# Swapping nanobody residues against a Campylobacter GGDEF protein

The target was a GGDEF domain-containing protein from Campylobacter sputorum, and the sequence used may represent just one domain of it.

Target sequence: MRGGGVLSIIILDADNFKCVNDEFGHNVGDNVLIALSNVLKENIRTDDIICRIGGDEFLIICPYTNKSGALKLAKHLLKAINSIKIILGKRNSKKIYWQGSASLGVASSEDNAKSFQDLIKIADIKMYKAKNSGRNCVR

Starting nanobody: QVQLQESGGGLVQAGGSLRLSCKASGIISSSTVMTWYRQAPGKERELVALIFGGRSRWTVDSVKGRFTISRDNVQNTVYLEMNNLKPEDTAVYYCNAFEIGTFKFYWGQGTQVTVSS

Predicted starting complex, target first:
Amino acid sequence: MRGGGVLSIIILDADNFKCVNDEFGHNVGDNVLIALSNVLKENIRTDDIICRIGGDEFLIICPYTNKSGALKLAKHLLKAINSIKIILGKRNSKKIYWQGSASLGVASSEDNAKSFQDLIKIADIKMYKAKNSGRNCVR
Amino acid sequence: QVQLQESGGGLVQAGGSLRLSCKASGIISSSTVMTWYRQAPGKERELVALIFGGRSRWTVDSVKGRFTISRDNVQNTVYLEMNNLKPEDTAVYYCNAFEIGTFKFYWGQGTQVTVSS
């Protein structure tokens, strides 16, 4: 490891999570979050850190990872998330599933971020752009 | 609710060493991101080092292998070990805590480090 480097972060939001809670209850929503958290933990590196920062939002801190590396990781995570399928309940005797989907924003200290607060702000803006671009993507 | 107190700054000759301390008066949990910043005269505040979860650490390129961040959970204290100090390291150094669960940031008052040639 070099004696200094780039710091990157990823903020992600589970797509359509409010609908899950509203329609199927918070216990079912918690199952979605647990599944999501487990997939994220299984697919990050040892030095990467995953933290829940809101109801359906996660922060991933990637020390010594440049923007390109963080984008590759974010795309890998999204692919892994897309493999999640969680039973939410039944409607008219038919099982209803949450198909894994998330909107991710990436920020790097290479983006002229002067503080950790700046990294959070940049990643959050990009995550919202991913949501507004149709979800299930990385920006 | 968390109060941070920096100490350990001062005047030091180039090539010398200092250890900065950041003592927290509130609870610092494993979900708190601890960061050191510095602000040189006439410059914007810059991110210097970060520690989270006891082992995940990062330092900015400009302090390449010269600065080490560490944490003592018993003493509720974060340290910045600064070696081979250079005049360009002269700045006010600030400690910051980011509490993930509440999305709140807490700042110390800063401690002056002056490196003379």
């Amino acid at each position: 490891m070099r004696g200094g480097g780039v710091l990157s972060i990823i903020i992600l939001d589970a797509d359509n999570f409010k609908c899950v809670n509203d329609e199927f209850g918070h216990n079912v929503g918690d199952n979605v979050l647990i599944a999501l958290s487990n997939v994220l933990k299984e697919n990050i590196r040892t030095d990467d850190i995953i933290c829940r920062i809101g109801g359906d939002e996660f922060l991933i801190i990637c020390p010594y990872t440049n923007k390109s590396g963080a984008l590759k990781l974010a795309k890998h995570l999204l692919k892994a998330i897309n493999s999640i399928k969680i039973i939410l309940g039944k409607r008219n005797s038919k099982k209803i599933y949450w198909q894994g989907s998330a909107s991710l924003g990436v920020a790097s200290s290479e983006d002229n971020a002067k503080s950790f607060q700046d990294l959070i702000k940049i990643a959050d803006i990009k995550m919202y752009k991913a949501k507004n671009s149709g979800r299930n993507c990385v920006r | 609710q968390v109060q941070l107190q920096e100490s350990g700054g001062g005047l030091v000759q180039a090539g010398g060493s200092l250890r900065l301390s950041c003592k927290a008066s509130g609870i610092i949990s494993s979900s708190t991101v601890m960061t050191w910043y510095r602000q040189a005269p006439g410059k914007e505040r810059e991110l210097v080092a970060l520690i989270f979860g006891g082992r995940s650490r990062w330092t900015v390129d400009s302090v390449k292998g010269r600065f080490t961040i560490s944490r003592d959970n018993v003493q509720n204290t974060v340290y910045l070990e600064m070696n081979n100090l250079k005049p360009e390291d002269t700045a006010v150094y600030y400690c910051n805590a980011f509490e993930i669960g509440t999305f709140k940031f807490y700042w110390g008052q800063g401690t002056q480090v002056t490196v003379s040639s």

The site on the target spanned strands (including Ile49, Cys51, Glu57, Ile61 and Pro63), helical residues (Phe116, Gln117, Ile120 and Asp124) and loops (including Gly5, Asp47, Ile53 and Tyr64). Both chains are numbered sequentially, so nanobody positions do not follow an antibody numbering scheme. All structures and outcomes here were computed rather than measured, and real binding may differ. Each trial applied its swaps to the best design so far, called the template.

## Trial 1: T59S and I100L

Binder Thr59 in CDR2 became serine, and Ile100 in CDR3 became leucine. Neither had identifiable partners, because the starting nanobody could not be placed reliably on the target. The pair was predicted to be neutral and was not kept. Placement remained uncertain.

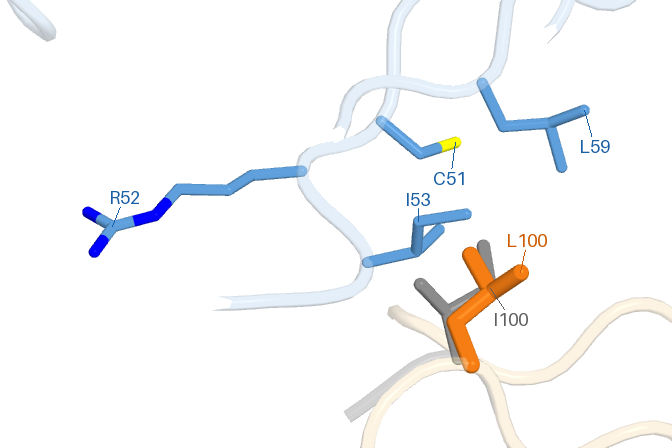
I100L is shown with target Cys51, Arg52, Ile53 and Leu59, with the old side chain in gray, the new one in orange and target residues in blue. Only one of the repeated predictions is pictured each time, with dashes for its possible hydrogen bonds; the text goes by what most predictions agree on, which may be fewer bonds.

## Trial 2: F52Y and F98Q

Binder Phe52 in CDR2 gained a hydroxyl, while Phe98 in CDR3 traded its ring for a polar amide. This design ranked worse than the template. With no dependable pose before or after, contacts could not explain why.

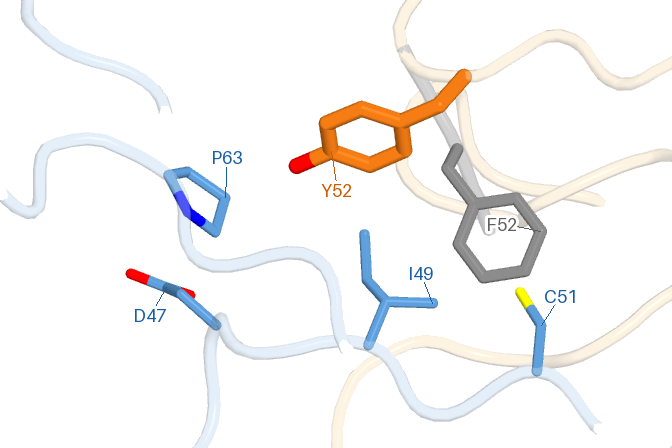
F52Y is shown with target Asp47, Ile49, Cys51 and Pro63.

## Trial 3: W58L and F105M

The binder's aromatic Trp58 (CDR2) and Phe105 (CDR3) became leucine and methionine. Predicted affinity was lower, and the template stayed. One or both rings may have been useful, but the binding geometry was too uncertain to tell.

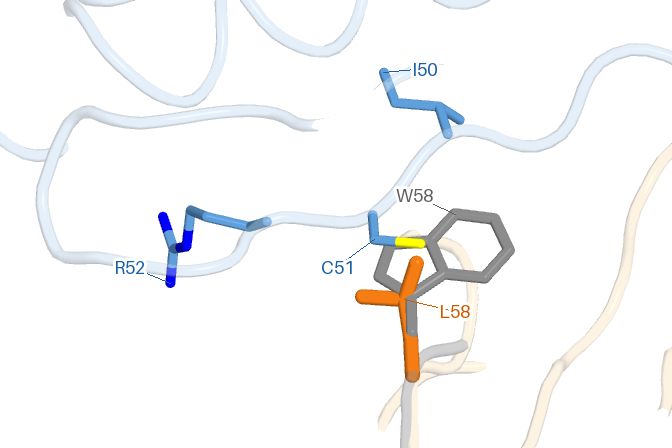
W58L appears with target Ile50, Cys51 and Arg52, with the old binder overlaid on the new pose.

## Trial 4: R57M and I100W

These swaps removed the charge of binder Arg57 in CDR2 and put a bulky indole in place of Ile100. The ranking hardly moved, so neither was retained. The nanobody still had no well-defined position.

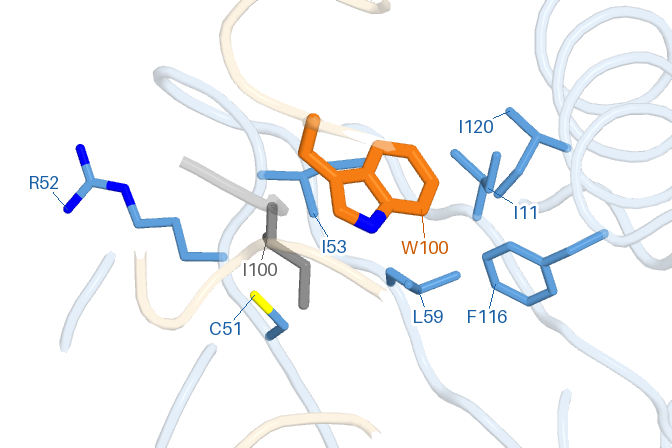
I100W is shown among target residues including Cys51, Ile53, Leu59, Phe116 and Ile120.

## Trial 5: F105H

Binder Phe105 became histidine, a smaller and more polar ring. The swap was predicted to be harmless, but it left the pose unresolved and was set aside.

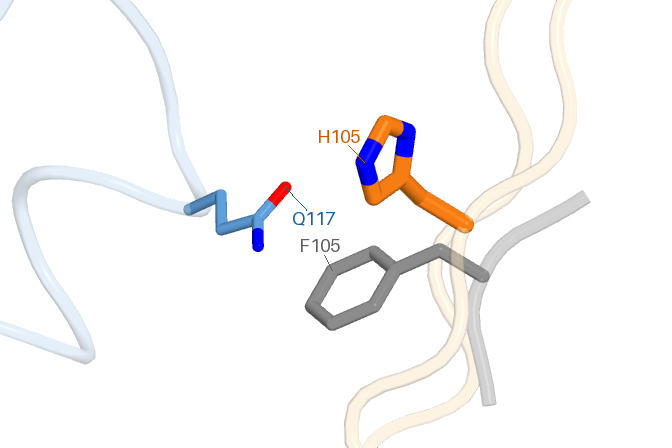
F105H is shown beside target Gln117.

## Trial 6: I100Y and F105L

Within the binder's CDR3, position 100 gained an aromatic ring and position 105 lost one. Predicted affinity was about the same, and the starting design remained the template. Rearranging these hydrophobic groups produced no trustworthy interface.

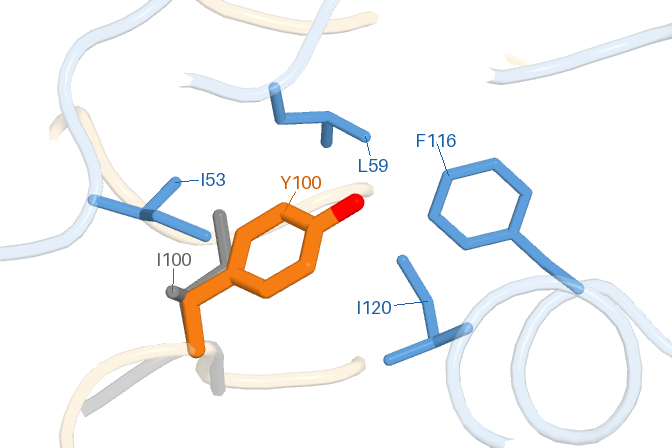
I100Y appears with target Ile53, Leu59, Phe116 and Ile120, with the old binder overlaid on the new pose.

## Trial 7: F103R

Binder Phe103 in CDR3, which had no assignable contacts, became positively charged arginine. The design ranked far better and became the template.

Arg103 formed salt bridges with target Glu57 on a strand and Asp124 on a helix. Phenylalanine offers little to carboxylates, whereas a guanidinium group supplies both opposite charge and hydrogen-bond donors. That match probably anchored the nanobody in a defined orientation.

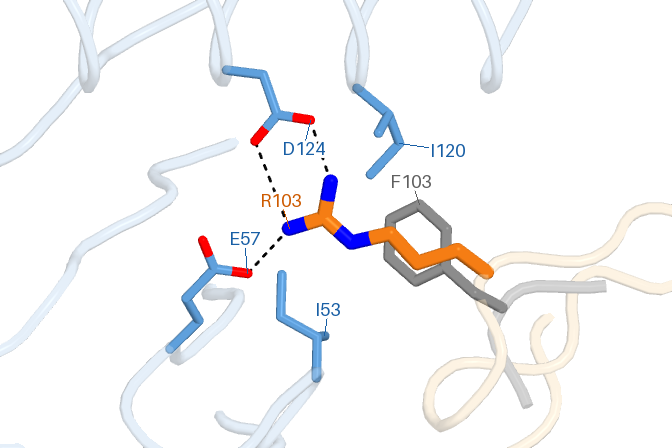
F103R is shown with target Ile53, Glu57, Ile120 and Asp124.

## Trial 8: R103K

Lysine replaced binder Arg103, the salt-bridge partner of target Glu57 and Asp124. The variant was expected to be a weaker binder, so arginine stayed.

Lys103 only grazed those acids, and binder framework residue Glu44 lost its packing against target Lys114. Positive charge alone was apparently insufficient. Arginine's broad, flat end can span separate carboxylates more readily than lysine's compact amine.

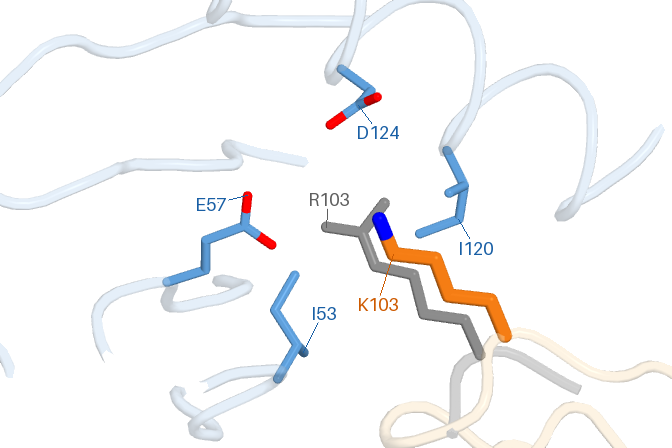
R103K is shown with target Ile53, Glu57, Ile120 and Asp124.

## Trial 9: F98L

Binder Phe98, which rested against target Phe116 and Ile120, became leucine. This was predicted to be deleterious and was dropped.

Leu98 still met target Phe116 but no longer reached Ile120, and binder Phe105 also lost its contact with target Phe116. The smaller side chain probably covered too little of this hydrophobic helix face.

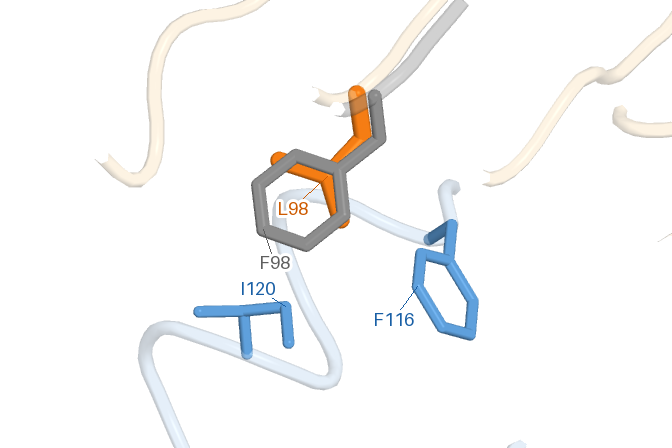
F98L is shown against target Phe116 and Ile120.

## Trial 10: S56T and G101R

Binder Ser56 in CDR2, which hydrogen-bonded to the backbone of target Asp47 and leaned on Ile49, became threonine. Binder Gly101 in CDR3, just brushing target Ile53, became arginine. Predicted affinity was much higher, and both swaps entered the template.

Thr56 kept serine's interactions and added packing against target Pro63, while Arg101 remained at the fringe of target Ile53. Threonine's extra methyl group is a plausible explanation, since it adds nonpolar surface without sacrificing the hydroxyl. Neither swap was tested alone, however, so the gain belongs to the pair.

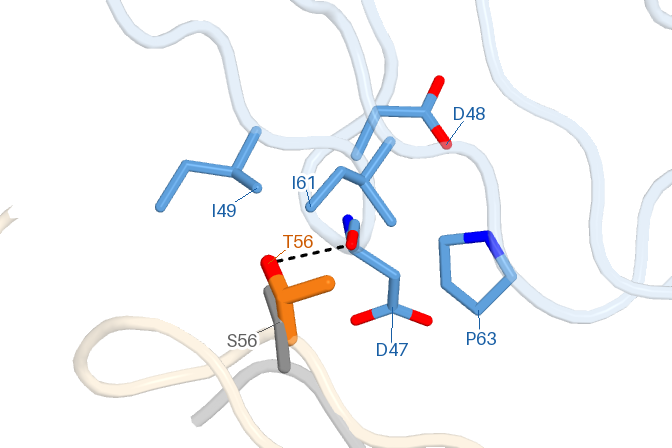
S56T is shown with target Asp47, Asp48, Ile49, Ile61 and Pro63.

## Trial 11: F52S and R55L

In the binder's CDR2, serine replaced Phe52, which lay across target Ile49, Cys51 and Ile61. Leucine replaced binder Arg55, which touched target Thr46. The result ranked far worse and was discarded.

Ser52 retained only target Ile49, Leu55 found no lasting partner, and binder Thr59 lost its hydrogen bond to target Tyr64. The combination seems to have loosened CDR2, although this trial could not apportion the blame.

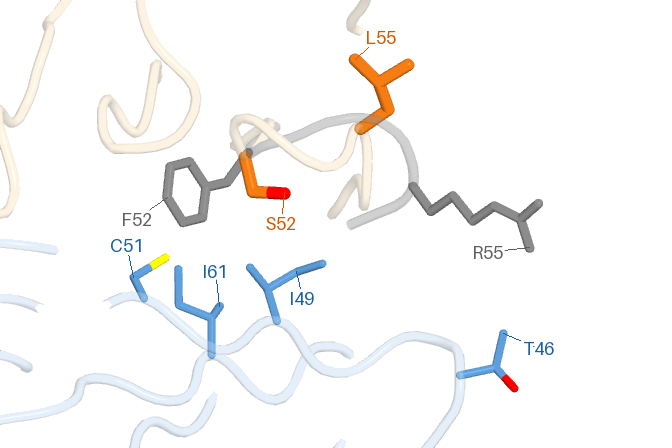
F52S and R55L are shown with target Thr46, Ile49, Cys51 and Ile61.

## Trial 12: F105H

Binder Phe105, now seated against target Phe116 and Gln117, again became histidine. The swap was predicted to be neutral, leaving the template unchanged. His105 touched only target Gln117, suggesting that this position's contact with Phe116 was dispensable.

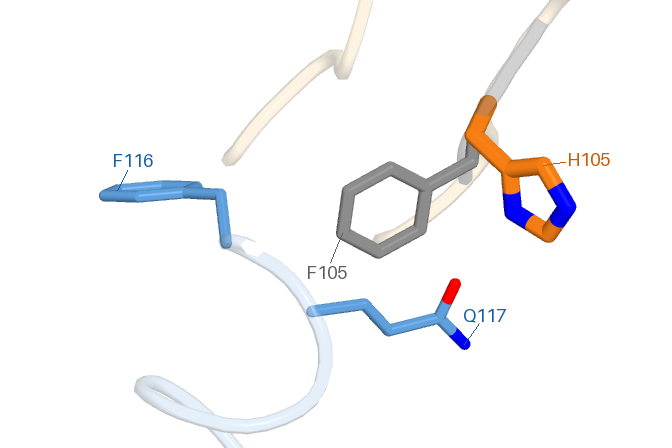
F105H is shown with target Phe116 and Gln117.

## Trial 13: T56N

Asparagine replaced binder Thr56, which bonded to the backbone of target Asp47 and packed against Ile49 and Pro63. Predicted affinity fell, and threonine was kept.

Asn56 preserved the hydrogen bond and the contact with target Ile49 but lost Pro63. Binder Phe52 also parted from target Ile61, and binder Thr59 lost its bond to target Tyr64. A polar amide probably fitted this nonpolar surface less well than threonine's methyl.

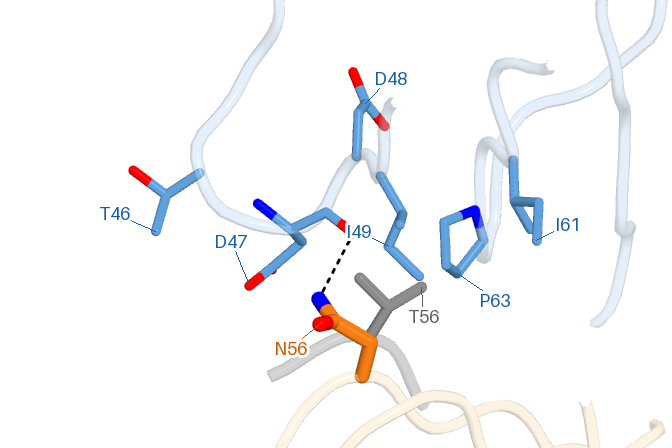
T56N is shown among target residues including Asp47, Ile49, Ile61 and Pro63.

## Trial 14: F52A and G54P

Binder Phe52, in contact with target Ile49, Cys51 and Ile61, became alanine. Nearby binder Gly54, which had no consistent target partner, became proline. The design ranked better and became the template.

Ala52 touched only target Ile49, and Pro54 made no stable contact, but binder Leu50 now packed against target Ile61. Removing the ring may have let Leu50 take over part of its role, and proline may have stiffened CDR2 in a suitable shape. Their separate contributions remained unknown.

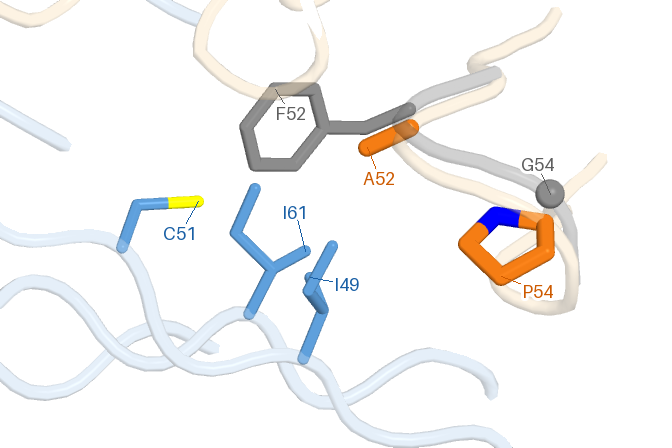
F52A and G54P are shown with target Ile49, Cys51 and Ile61.

## Trial 15: T56I and W58F

Isoleucine replaced binder Thr56, which bonded to the backbone of target Asp47 and touched Ile49 and Pro63. Phenylalanine replaced binder Trp58, which bonded to the backbone of target Gly5 and lay against Gly5, Val6, Leu7, Pro63 and Tyr64. Together they were predicted to be very harmful and were rejected.

Both new residues kept the old packing partners, and Ile56 added target Ile61, but neither retained its hydrogen bond. Binder Leu50 and Ala52 lost target Ile61 and Ile49, respectively, although binder Arg55 gained a bond to the backbone of target Thr46. Removing the hydroxyl and indole NH probably left target backbone groups covered but unsatisfied.

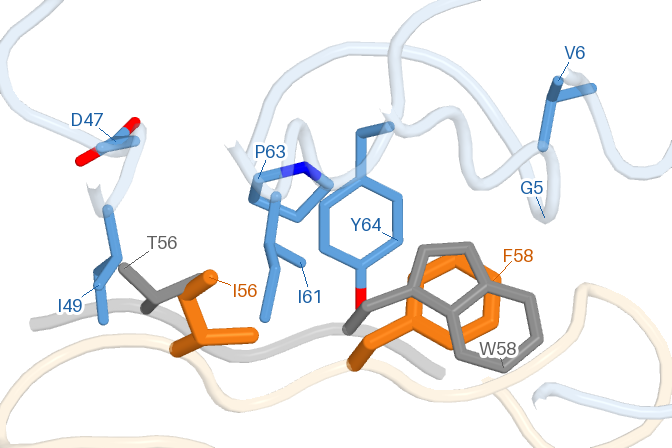
W58F and T56I are shown with target Gly5, Val6, Asp47, Ile49, Ile61, Pro63 and Tyr64.

## Trial 16: R55N and R57K

Binder Arg55, by now only skimming target Thr46 and Asp47, became asparagine. Binder Arg57, in similarly light contact with target Pro63 and Tyr64, became lysine. Predicted affinity was essentially unchanged, and so the template stayed.

The new residues remained peripheral, which probably explains the tolerance. Binder Leu50 lost its packing against target Ile61 without an evident net cost.

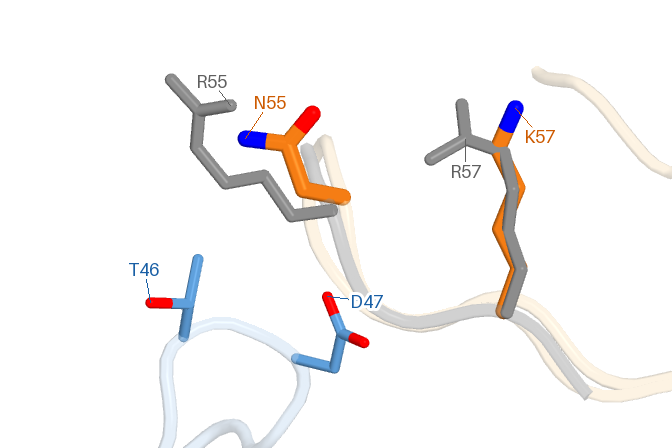
R55N and R57K are shown with target Thr46 and Asp47.

## Trial 17: T56N and F105L

Binder Thr56, the partner of target Asp47, Ile49 and Pro63, became asparagine. Binder Phe105, now resting only on target Gln117, became leucine. This variant was expected to be a much weaker binder and was not carried forward.

Asn56 again lost target Pro63, despite adding a bond to the backbone of Thr46. Leu105 scarcely reached target Gln117, and binder Leu50 lost target Ile61. New packing by binder Asp61 on target Gly4 and binder Arg103 on target Ile120 evidently did not compensate. The larger penalty than in trial 13 could reflect either F105L or the altered template.

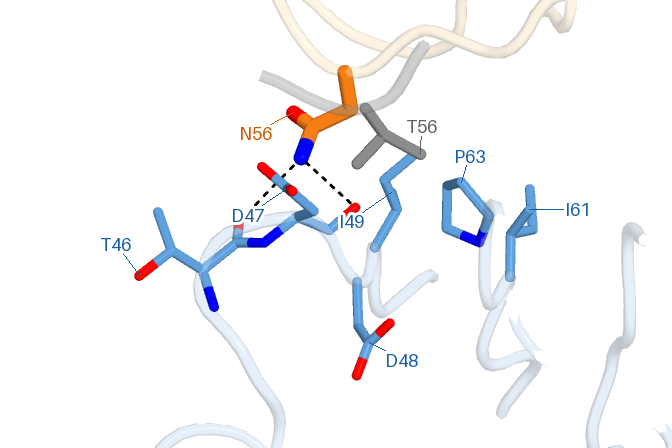
T56N is shown among target residues including Thr46, Asp47, Ile49 and Pro63.

## Trial 18: S30M and A52S

Binder Ser30 in CDR1, which had no persistent target contact, became methionine. Binder Ala52, against target Ile49, became serine. The design ranked about level with the template and did not replace it.

Met30 found no steady partner, Ser52 kept target Ile49, and binder Leu50 gained target Leu7. Serine was thus tolerated at position 52 here, which suggests that the drop in trial 11 involved Leu55 or the different loop context without Pro54.

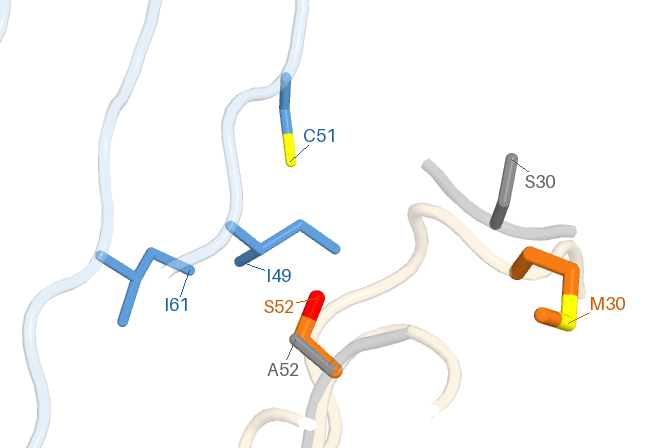
A52S and S30M are shown with target Ile49, Cys51 and Ile61.

## The final design

The best design was the template from trial 14, carrying F52A, G54P, S56T, G101R and F103R. It ranked far better than the start and had a confidently predicted interface.

Final sequence: QVQLQESGGGLVQAGGSLRLSCKASGIISSSTVMTWYRQAPGKERELVALIAGPRTRWTVDSVKGRFTISRDNVQNTVYLEMNNLKPEDTAVYYCNAFEIRTRKFYWGQGTQVTVSS

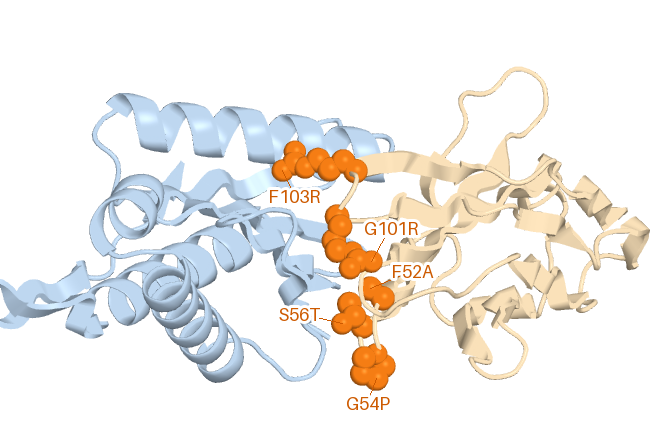
The whole final complex is shown with the target in pale blue, the binder in pale orange and side chains that differ from the start as orange spheres.

## What this target wants from a binder

The predictions most clearly favored arginine at binder position 103, bridging target Glu57 and Asp124, and phenylalanine at 98, covering target Phe116 and Ile120. In CDR2 they favored side chains that combine packing with a hydrogen bond to the target's backbone. Binder Thr56 did this at target Asp47, Ile49 and Pro63, and binder Trp58 did so around target Gly5, though Trp58 was never swapped alone.

Supporting contacts joined binder Val33 and Leu50 to target Ile61 and Phe116, binder Ile100 to target Cys51 and Ile53, and binder Thr59 to target Tyr64. In the binder's framework, Tyr37 and Asp61 hydrogen-bonded to the target's backbone, and Glu44 formed a salt bridge with target Lys114.

The predictions tolerated alanine or serine at binder position 52 alongside Pro54, histidine at 105, and the polar replacements tried at 55 and 57. They argued against lysine or phenylalanine at 103, leucine at 98, asparagine at 56, pairing F52S with R55L, and making positions 56 and 58 both purely hydrophobic.